Designing a helical minibinder against a bacterial thioesterase

How does a small protein hold on to a surface that is greasy in one place and charged in the next? That was the problem posed by this site on a bacterial thioesterase. It offered tryptophan rings and a methionine to be covered, but among them lay histidines and acidic side chains, which are costly to strip of water unless they receive a polar partner. The binder was an 81-residue minibinder with three helices. All the structures and binding effects described here were predictions, obtained by evaluating computer-modelled interfaces, and none was measured.

Target sequence: MAEPVLTYRGVVHPWHCDHMGHMNVMWYSGKFDEATWNLFAELGITADYLRSASRGMAAVEQHITYQRELFPGDTVTVHTELLEVRDKVLKARHTMRTGSGETAAVMILTAVHLDTGPRRATPMPPAVLKTARDLLPAA

Starting binder: SNFPTPREKIDMAIKNFKQASKQYIKMYPKDQQKVVKQMMKELEQAMKELKKENPNDFGKFMRDLDKIEDKYGAKLQKLQQ

Predicted complex (target, then binder):
Amino acid sequence: MAEPVLTYRGVVHPWHCDHMGHMNVMWYSGKFDEATWNLFAELGITADYLRSASRGMAAVEQHITYQRELFPGDTVTVHTELLEVRDKVLKARHTMRTGSGETAAVMILTAVHLDTGPRRATPMPPAVLKTARDLLPAA
Amino acid sequence: SNFPTPREKIDMAIKNFKQASKQYIKMYPKDQQKVVKQMMKELEQAMKELKKENPNDFGKFMRDLDKIEDKYGAKLQKLQQ
Repeated sequence: MAEPVLTYRGVVHPWHCDHMGHMNVMWYSGKFDEATWNLFAELGITADYLRSASRGMAAVEQHITYQRELFPGDTVTVHTELLEVRDKVLKARHTMRTGSGETAAVMILTAVHLDTGPRRATPMPPAVLKTARDLLPAA
Repeated sequence: SNFPTPREKIDMAIKNFKQASKQYIKMYPKDQQKVVKQMMKELEQAMKELKKENPNDFGKFMRDLDKIEDKYGAKLQKLQQ
């Protein structure tokens, strides 16, 4: 059964906001990047794996929709679901929510698994692909 | 495509922090601003140290920074009464 994975939980700090009290978009990007790396870890794409195998993950497309401003002290979560799994490519949706459960922002991410030597797309390990397919939502 | 690199993202985060912290300091009474400014300088220095440790890993930069910022958040909350 595929359910969205909790990939980030945190708070909005005042020093991430302008004096009018709104979080800058840069920190939305930061929280989404943390969520992305936590998703990769769930799949077995860890820092150790990437280093030892000379592999990388590259975000080749990111589409972000901002729906609500966030204020200092707000609780923030990100839940992630995979949208597509191909041999060399992952597509995911990150949904950022307020503490009350309202959607604050959504990111659609397309990421490519790379051989860092030639800087070329290469298939993910079979175990990673199996884990990713098991996380796909039912149709 | 004009994606910022992880190093560029770290640099953008530090720049944004410096700007936001200047406005945040002004929210405090003048007799507290020196203490708050020192804390913001400590956070800025911590961000620079994290950059040196992992200059090309924005995700790790953010994860490590979250832990540091939680400590400063608690200290600063006491000053706001």

In the starting model, the target's Trp15 was surrounded by the binder's Phe17, Ala20, Tyr24, Met40, Leu43, Glu69 and Leu76. The target's Trp27 lay between the binder's first and third helices, and the binder's Lys9 formed a salt bridge with target Asp33. Each round mutated the binder and compared the result with the parent sequence, meaning the best design up to that point.

Round 1. The mutations were L43E+E69Q. In the parent, Leu43 of helix 2 rested against target Trp15, while Glu69 of helix 3 touched target His13 and Trp15 and hydrogen-bonded to Trp15 and His16. Predicted binding was far weaker, and the parent stayed. The variant had no reliable modelled pose, so its contacts could not be read. Putting a charge into a hydrophobic cluster could have been costly, as could replacing a carboxylate with a neutral amide, but the two effects were not separable.

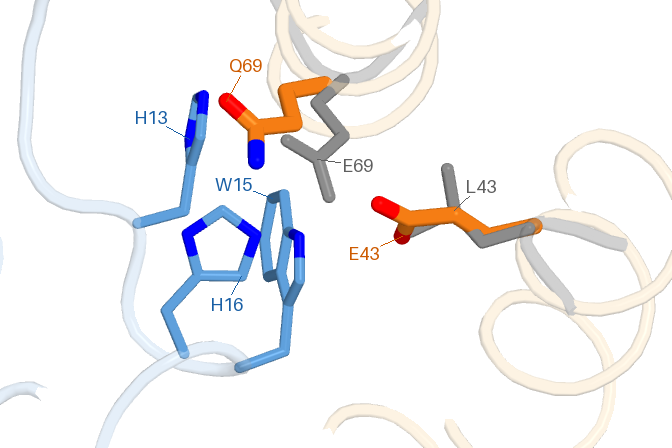
L43E+E69Q overlaid on the parent pose near target His13, Trp15 and His16, with old side chains in gray, new ones in orange and target residues in blue. Only one of the repeated predictions is pictured each time, with dashes for its possible hydrogen bonds; the discussion ignores those that don't recur across predictions.

Round 2. L43Y+D57M replaced the same leucine beside target Trp15, along with Asp57, a binder loop residue with no consistent target contact. This was a much poorer predicted binder and was discarded. Again, no trustworthy pose emerged. Tyrosine may have been too bulky for the space that leucine filled, although a contribution from the methionine could not be excluded.

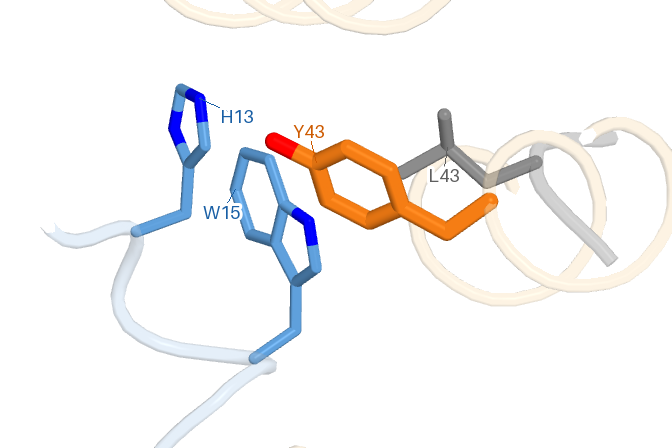
L43Y overlaid on the parent pose, beside target His13 and Trp15.

Round 3. N16H changed a helix 1 asparagine that lay against target Asn24 and Trp27 and hydrogen-bonded to the latter. Predicted binding was essentially unchanged, so the parent was retained. The histidine kept the bond to Trp27 and the contact with Asn24, added a hydrogen bond to target Asp18, and reached the target's own His16 and Cys17. The imidazole evidently fitted, but its new interactions may only have repaid the cost of removing water from these polar groups.

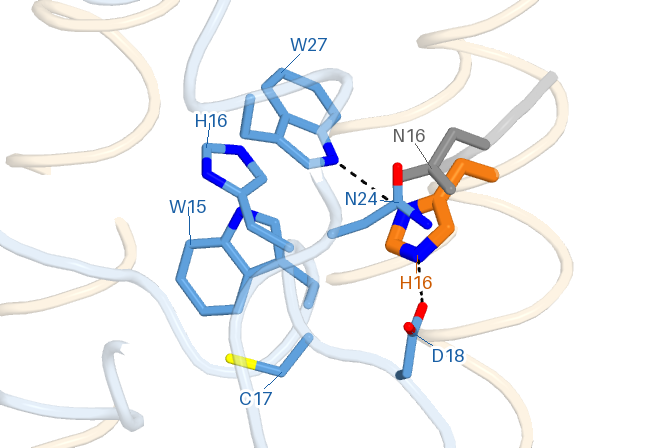
N16H among target Trp15, His16, Cys17, Asp18, Asn24 and Trp27.

Round 4. Q23T+F58R altered Gln23 in helix 1, which touched target His19, and Phe58 in helix 3, which covered target Met26, Gly30 and Asp33. The pair underperformed in silico and was dropped, with no dependable pose to inspect. An arginine near Asp33 might sound attractive, but a glycine leaves a flat patch on a helix that suits an aromatic ring. Losing that cover was a plausible cause, though the threonine was not tested separately.

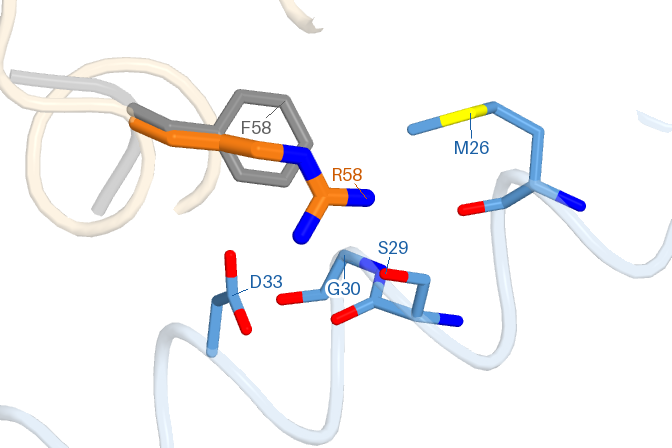
F58R overlaid on the parent pose, facing target Met26, Ser29, Gly30 and Asp33.

Round 5. Both mutations in G59N+L65F fell in helix 3, where Gly59 only grazed target Glu34 and Leu65 leaned on target Trp27. The variant was predicted to bind worse, and neither change was kept. Its placement on the target was uncertain. Each substitution added volume, so crowding between the binder helix and the target was a possible explanation.

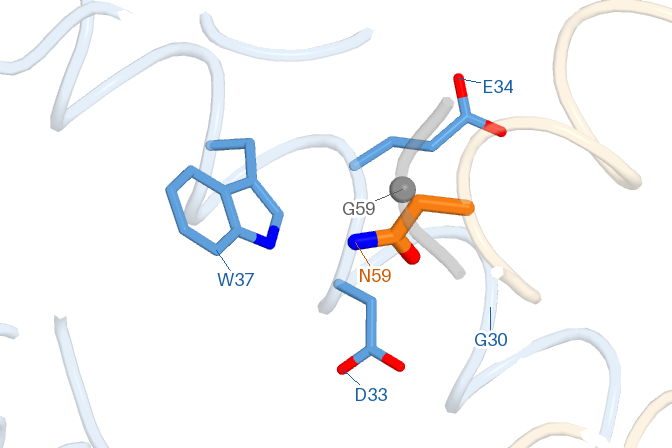
G59N near target Gly30, Asp33, Glu34 and Trp37.

Round 6. N16Y+Y24E replaced the asparagine that bonded to target Trp27 and the helix 1 tyrosine that lay against target Pro14 and Trp15. Together they were predicted to impair binding severely, and the parent stood. No convincing pose was found. Glutamate would be a poor substitute for an aromatic ring against proline and tryptophan, and tyrosine may have overfilled a position that had accepted histidine.

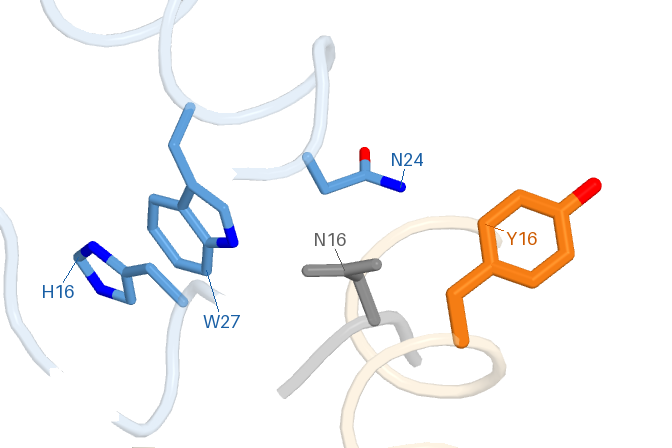
N16Y overlaid on the parent pose, with target His16, Asn24 and Trp27.

Round 7. K60G+G73A made two changes in helix 3. Lys60 had no persistent contact with the target, and Gly73 just brushed target Trp15. Predicted binding was far stronger, and this became the parent sequence. Yet the contacts changed little: Gly60 made no lasting contact, Ala73 lightly touched target His13 and Trp15, and the binder's Arg63 loosened its contact with target Glu34. They did not account for so large a gain. Alanine favors a helix more than glycine does and may have steadied this segment, but removing the lysine could also have mattered.

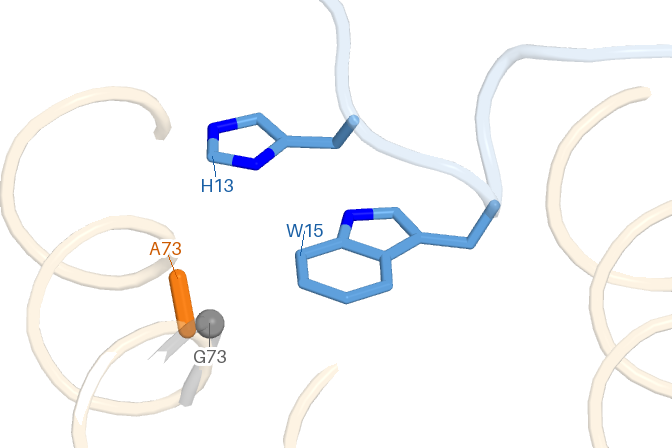
G73A beside target His13 and Trp15.

Round 8. In N16H+R63H, the outgoing Asn16 touched target Asn24 and bonded to Trp27, while Arg63 of helix 3 now scarcely reached target Glu34. The result was a poorer predicted binder, which was set aside. The new histidine at 16 bonded to target Asp18 and Trp27, His63 bonded to target Glu34, and the binder's Asp66 gained a bond to target Tyr8. However, binder Phe3 lost contact with target Gln62, and binder Met62 with target Glu34. The added hydrogen bonds may have come at the expense of packing elsewhere.

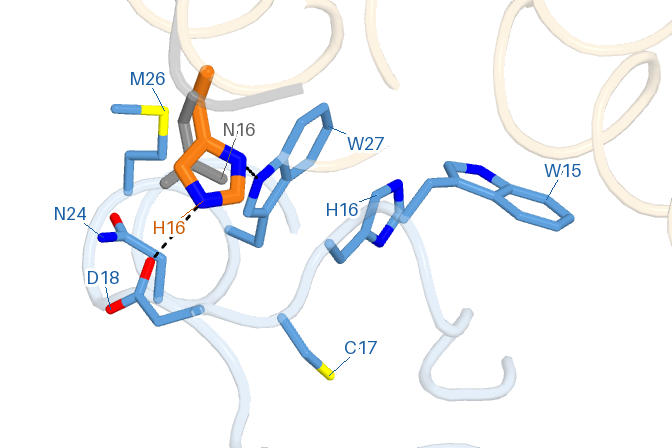
N16H with target His16, Asp18, Asn24, Met26 and Trp27 among its neighbors.

Round 9. A73N stood alone, replacing the alanine that lightly touched target His13 and Trp15. It underperformed by a wide margin in silico, so alanine remained. The asparagine made the same faint contacts, which left the loss unexplained by contacts alone. Like glycine, asparagine is a weaker helix former than alanine, and it also brought a polar amide to the edge of the tryptophan cluster without gaining a hydrogen bond to the target.

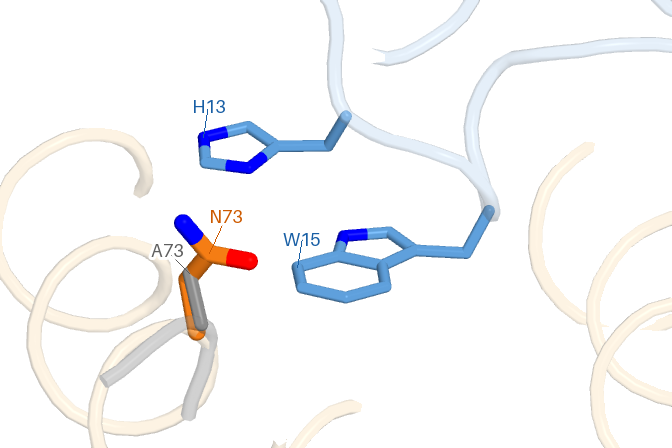
A73N next to target His13 and Trp15.

Round 10. Q23Y+G59K enlarged two marginal residues: Gln23, by now only skimming target His19, and Gly59, lying close to target Asp33, Glu34 and Trp37. Predicted binding was much weaker, and the pair was rejected. The complex could not be modelled with confidence. Lysine might have complemented the nearby acids, but there may have been too little room at 59, as suspected with asparagine. The tyrosine remained an alternative cause.

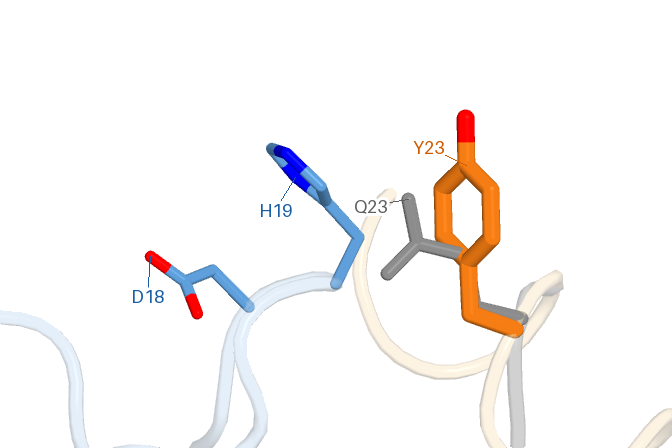
Q23Y overlaid on the parent pose, near target Asp18 and His19.

Round 11. D57S changed the loop aspartate just before helix 3, which in this parent glanced off target Trp37. This single mutation was predicted to improve binding greatly and was carried forward. Serine touched Trp37 just as lightly, but other contacts shifted. Binder Lys9 gained a hydrogen bond to target Gln62, and Arg63 settled against target Glu34, while Met62 lost its contact there. Removing a negative charge near the target's Asp33 and Glu34 probably eased repulsion, and serine can still cap the start of a helix.

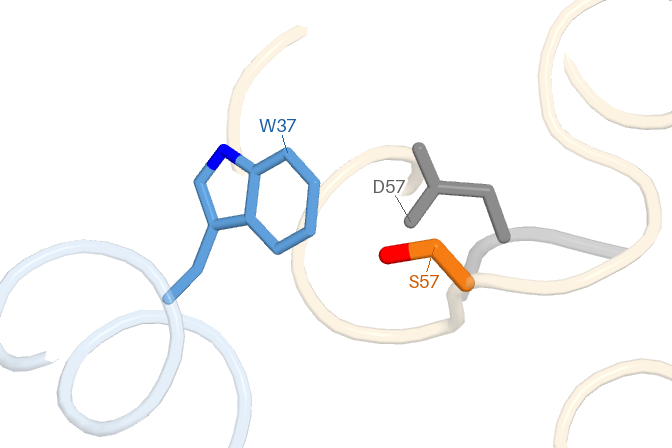
D57S beside target Trp37.

Round 12. L76I exchanged a helix 3 leucine that sat against target Trp15 for its isomer. The variant performed about equally in silico, and leucine was kept. Isoleucine made the same contact, suggesting that this position needed hydrophobic bulk more than a particular branching pattern.

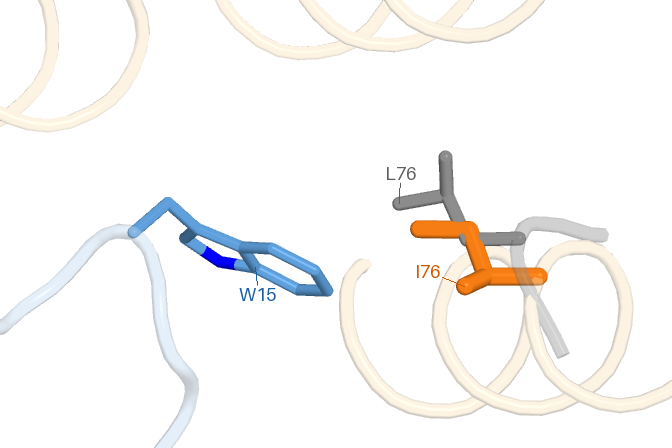
L76I against target Trp15.

Round 13. A13L+F17V redistributed bulk along helix 1, where Ala13 met target Trp27 and Phe17 met target Trp15. The variant was predicted to bind far worse and went no further. Leu13 now touched target Met26 as well as Trp27, Val17 touched both tryptophans, and binder Glu69 made additional contacts. Meanwhile, Lys9 lost its bond to target Gln62 and Phe58 came away from target Met26. The leucine may have wedged the surfaces apart, or valine may have covered Trp15 less fully than phenylalanine. Touching more residues did not mean fitting better.

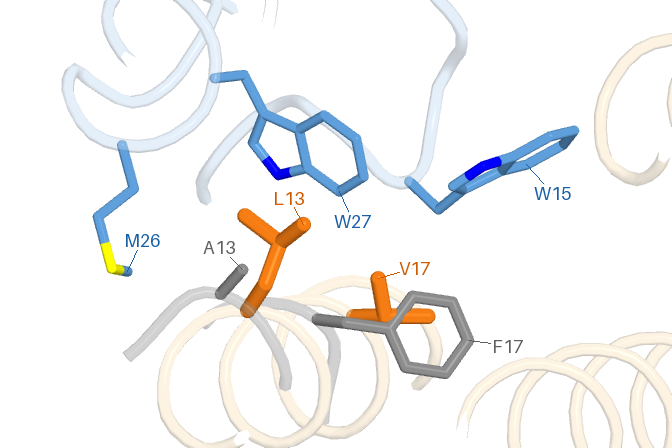
A13L+F17V facing target Trp15, Met26 and Trp27.

Round 14. N16H+R63H returned, now on the parent carrying Ser57. Asn16 still touched target Asn24 and bonded to Trp27, while Arg63 rested on target Glu34 and Trp37. This time the pair gave a better predicted binder and was adopted. Binder His16 bonded to target Asp18 and Trp27 and touched target His16, Cys17 and Asn24. His63 preserved the arginine's contacts, Ser57 closed onto Trp37, and Met62 regained Glu34. Only position 57 distinguished this variant from that of round 8, so the value of the pair depended on its background. Serine perhaps let helix 3 sit closer, allowing both histidines to fit without sacrificing packing.

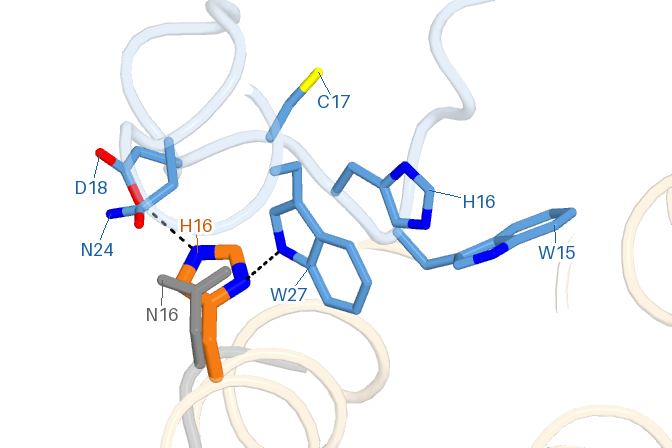
N16H surrounded by target Trp15, His16, Cys17, Asp18, Asn24 and Trp27.

Round 15. A20E+L43V changed two residues that both bordered target Trp15, from helices 1 and 2 respectively. They were predicted to impair binding and were not retained. Glu20 touched target Cys17 instead, and Val43 made no stable target contact. Binder Asp70 gained a bond to target His13, but binder His16 lost Cys17 and Phe58 lost target Ser29. The likely cost was uncovering Trp15 from two sides, perhaps compounded by bringing an acid toward target Asp18.

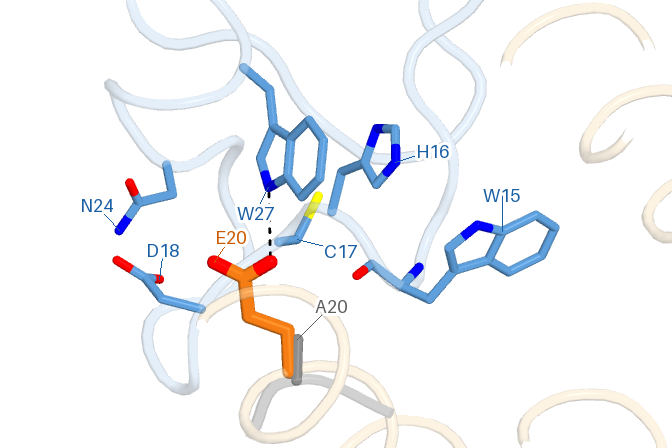
A20E near target Trp15, Cys17 and Asp18.

Round 16. G60A+E69D altered two helix 3 residues: Gly60, which faintly touched target Trp37, and Glu69, which bonded to target Trp15 and His16. Predicted binding was about the same, leaving the parent in place. Ala60 made firmer contact with Trp37, and Asp69 kept the glutamate's hydrogen bonds and its contact with target His13. A shorter carboxylate apparently served, though small opposing effects of the two mutations could have cancelled.

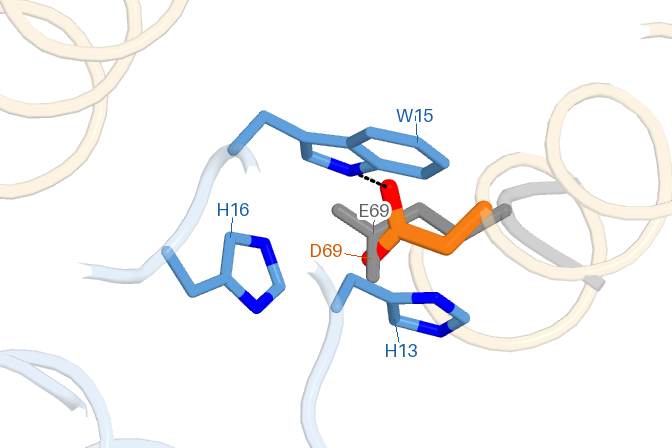
E69D with target His13, Trp15 and His16.

The best design overall came from round 14 and carried N16H+D57S+K60G+R63H+G73A. It was a far better predicted binder than the starting sequence, and its interface was modelled with confidence.

Final binder: SNFPTPREKIDMAIKHFKQASKQYIKMYPKDQQKVVKQMMKELEQAMKELKKENPNSFGGFMHDLDKIEDKYAAKLQKLQQ

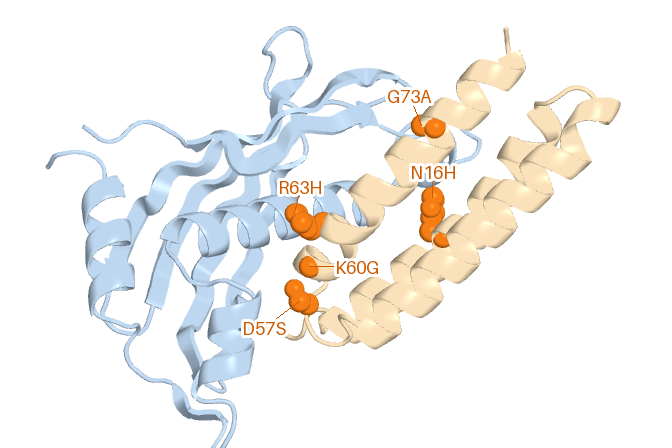
The final complex, with the target in pale blue, the binder in pale orange and the side chains that differ from the start as orange spheres.

What, then, did this target want? The predictions favored a hydrophobic enclosure for its Trp15, built from the binder's aromatic Phe17 and Tyr24, small Ala20, and aliphatic Met40, Leu43 and Leu76, with isoleucine acceptable at 76. Target Trp27 was held by binder Ala13, Met62 and Leu65. Binder Met12 covered target Met26, Phe58 lay over the patch around target Gly30, and Phe3 lay along the target strand from Ala59 to Gln62.

Around this core, the models favored well-placed polar groups on the binder: a carboxylate at 69 for target Trp15 and His16, and lysine at 9 for target Asp33 and Gln62. They preferred small, neutral serine to aspartate at 57 and, with that serine present, histidines together at 16 and 63. Alanine suited position 73, and glycine or alanine suited 60.

The predictions argued against asparagine at 73 and an acid at 57. They also disfavored variants that put charges into the Trp15 enclosure, resized Leu43, removed aromatic rings at 17, 24 or 58, or added bulk at 13, 59 or 65, although those lessons came from paired mutations and were less certain. Above all, the predictions favored keeping the existing packing intact, since extra hydrogen bonds and contacts alone did not ensure a gain.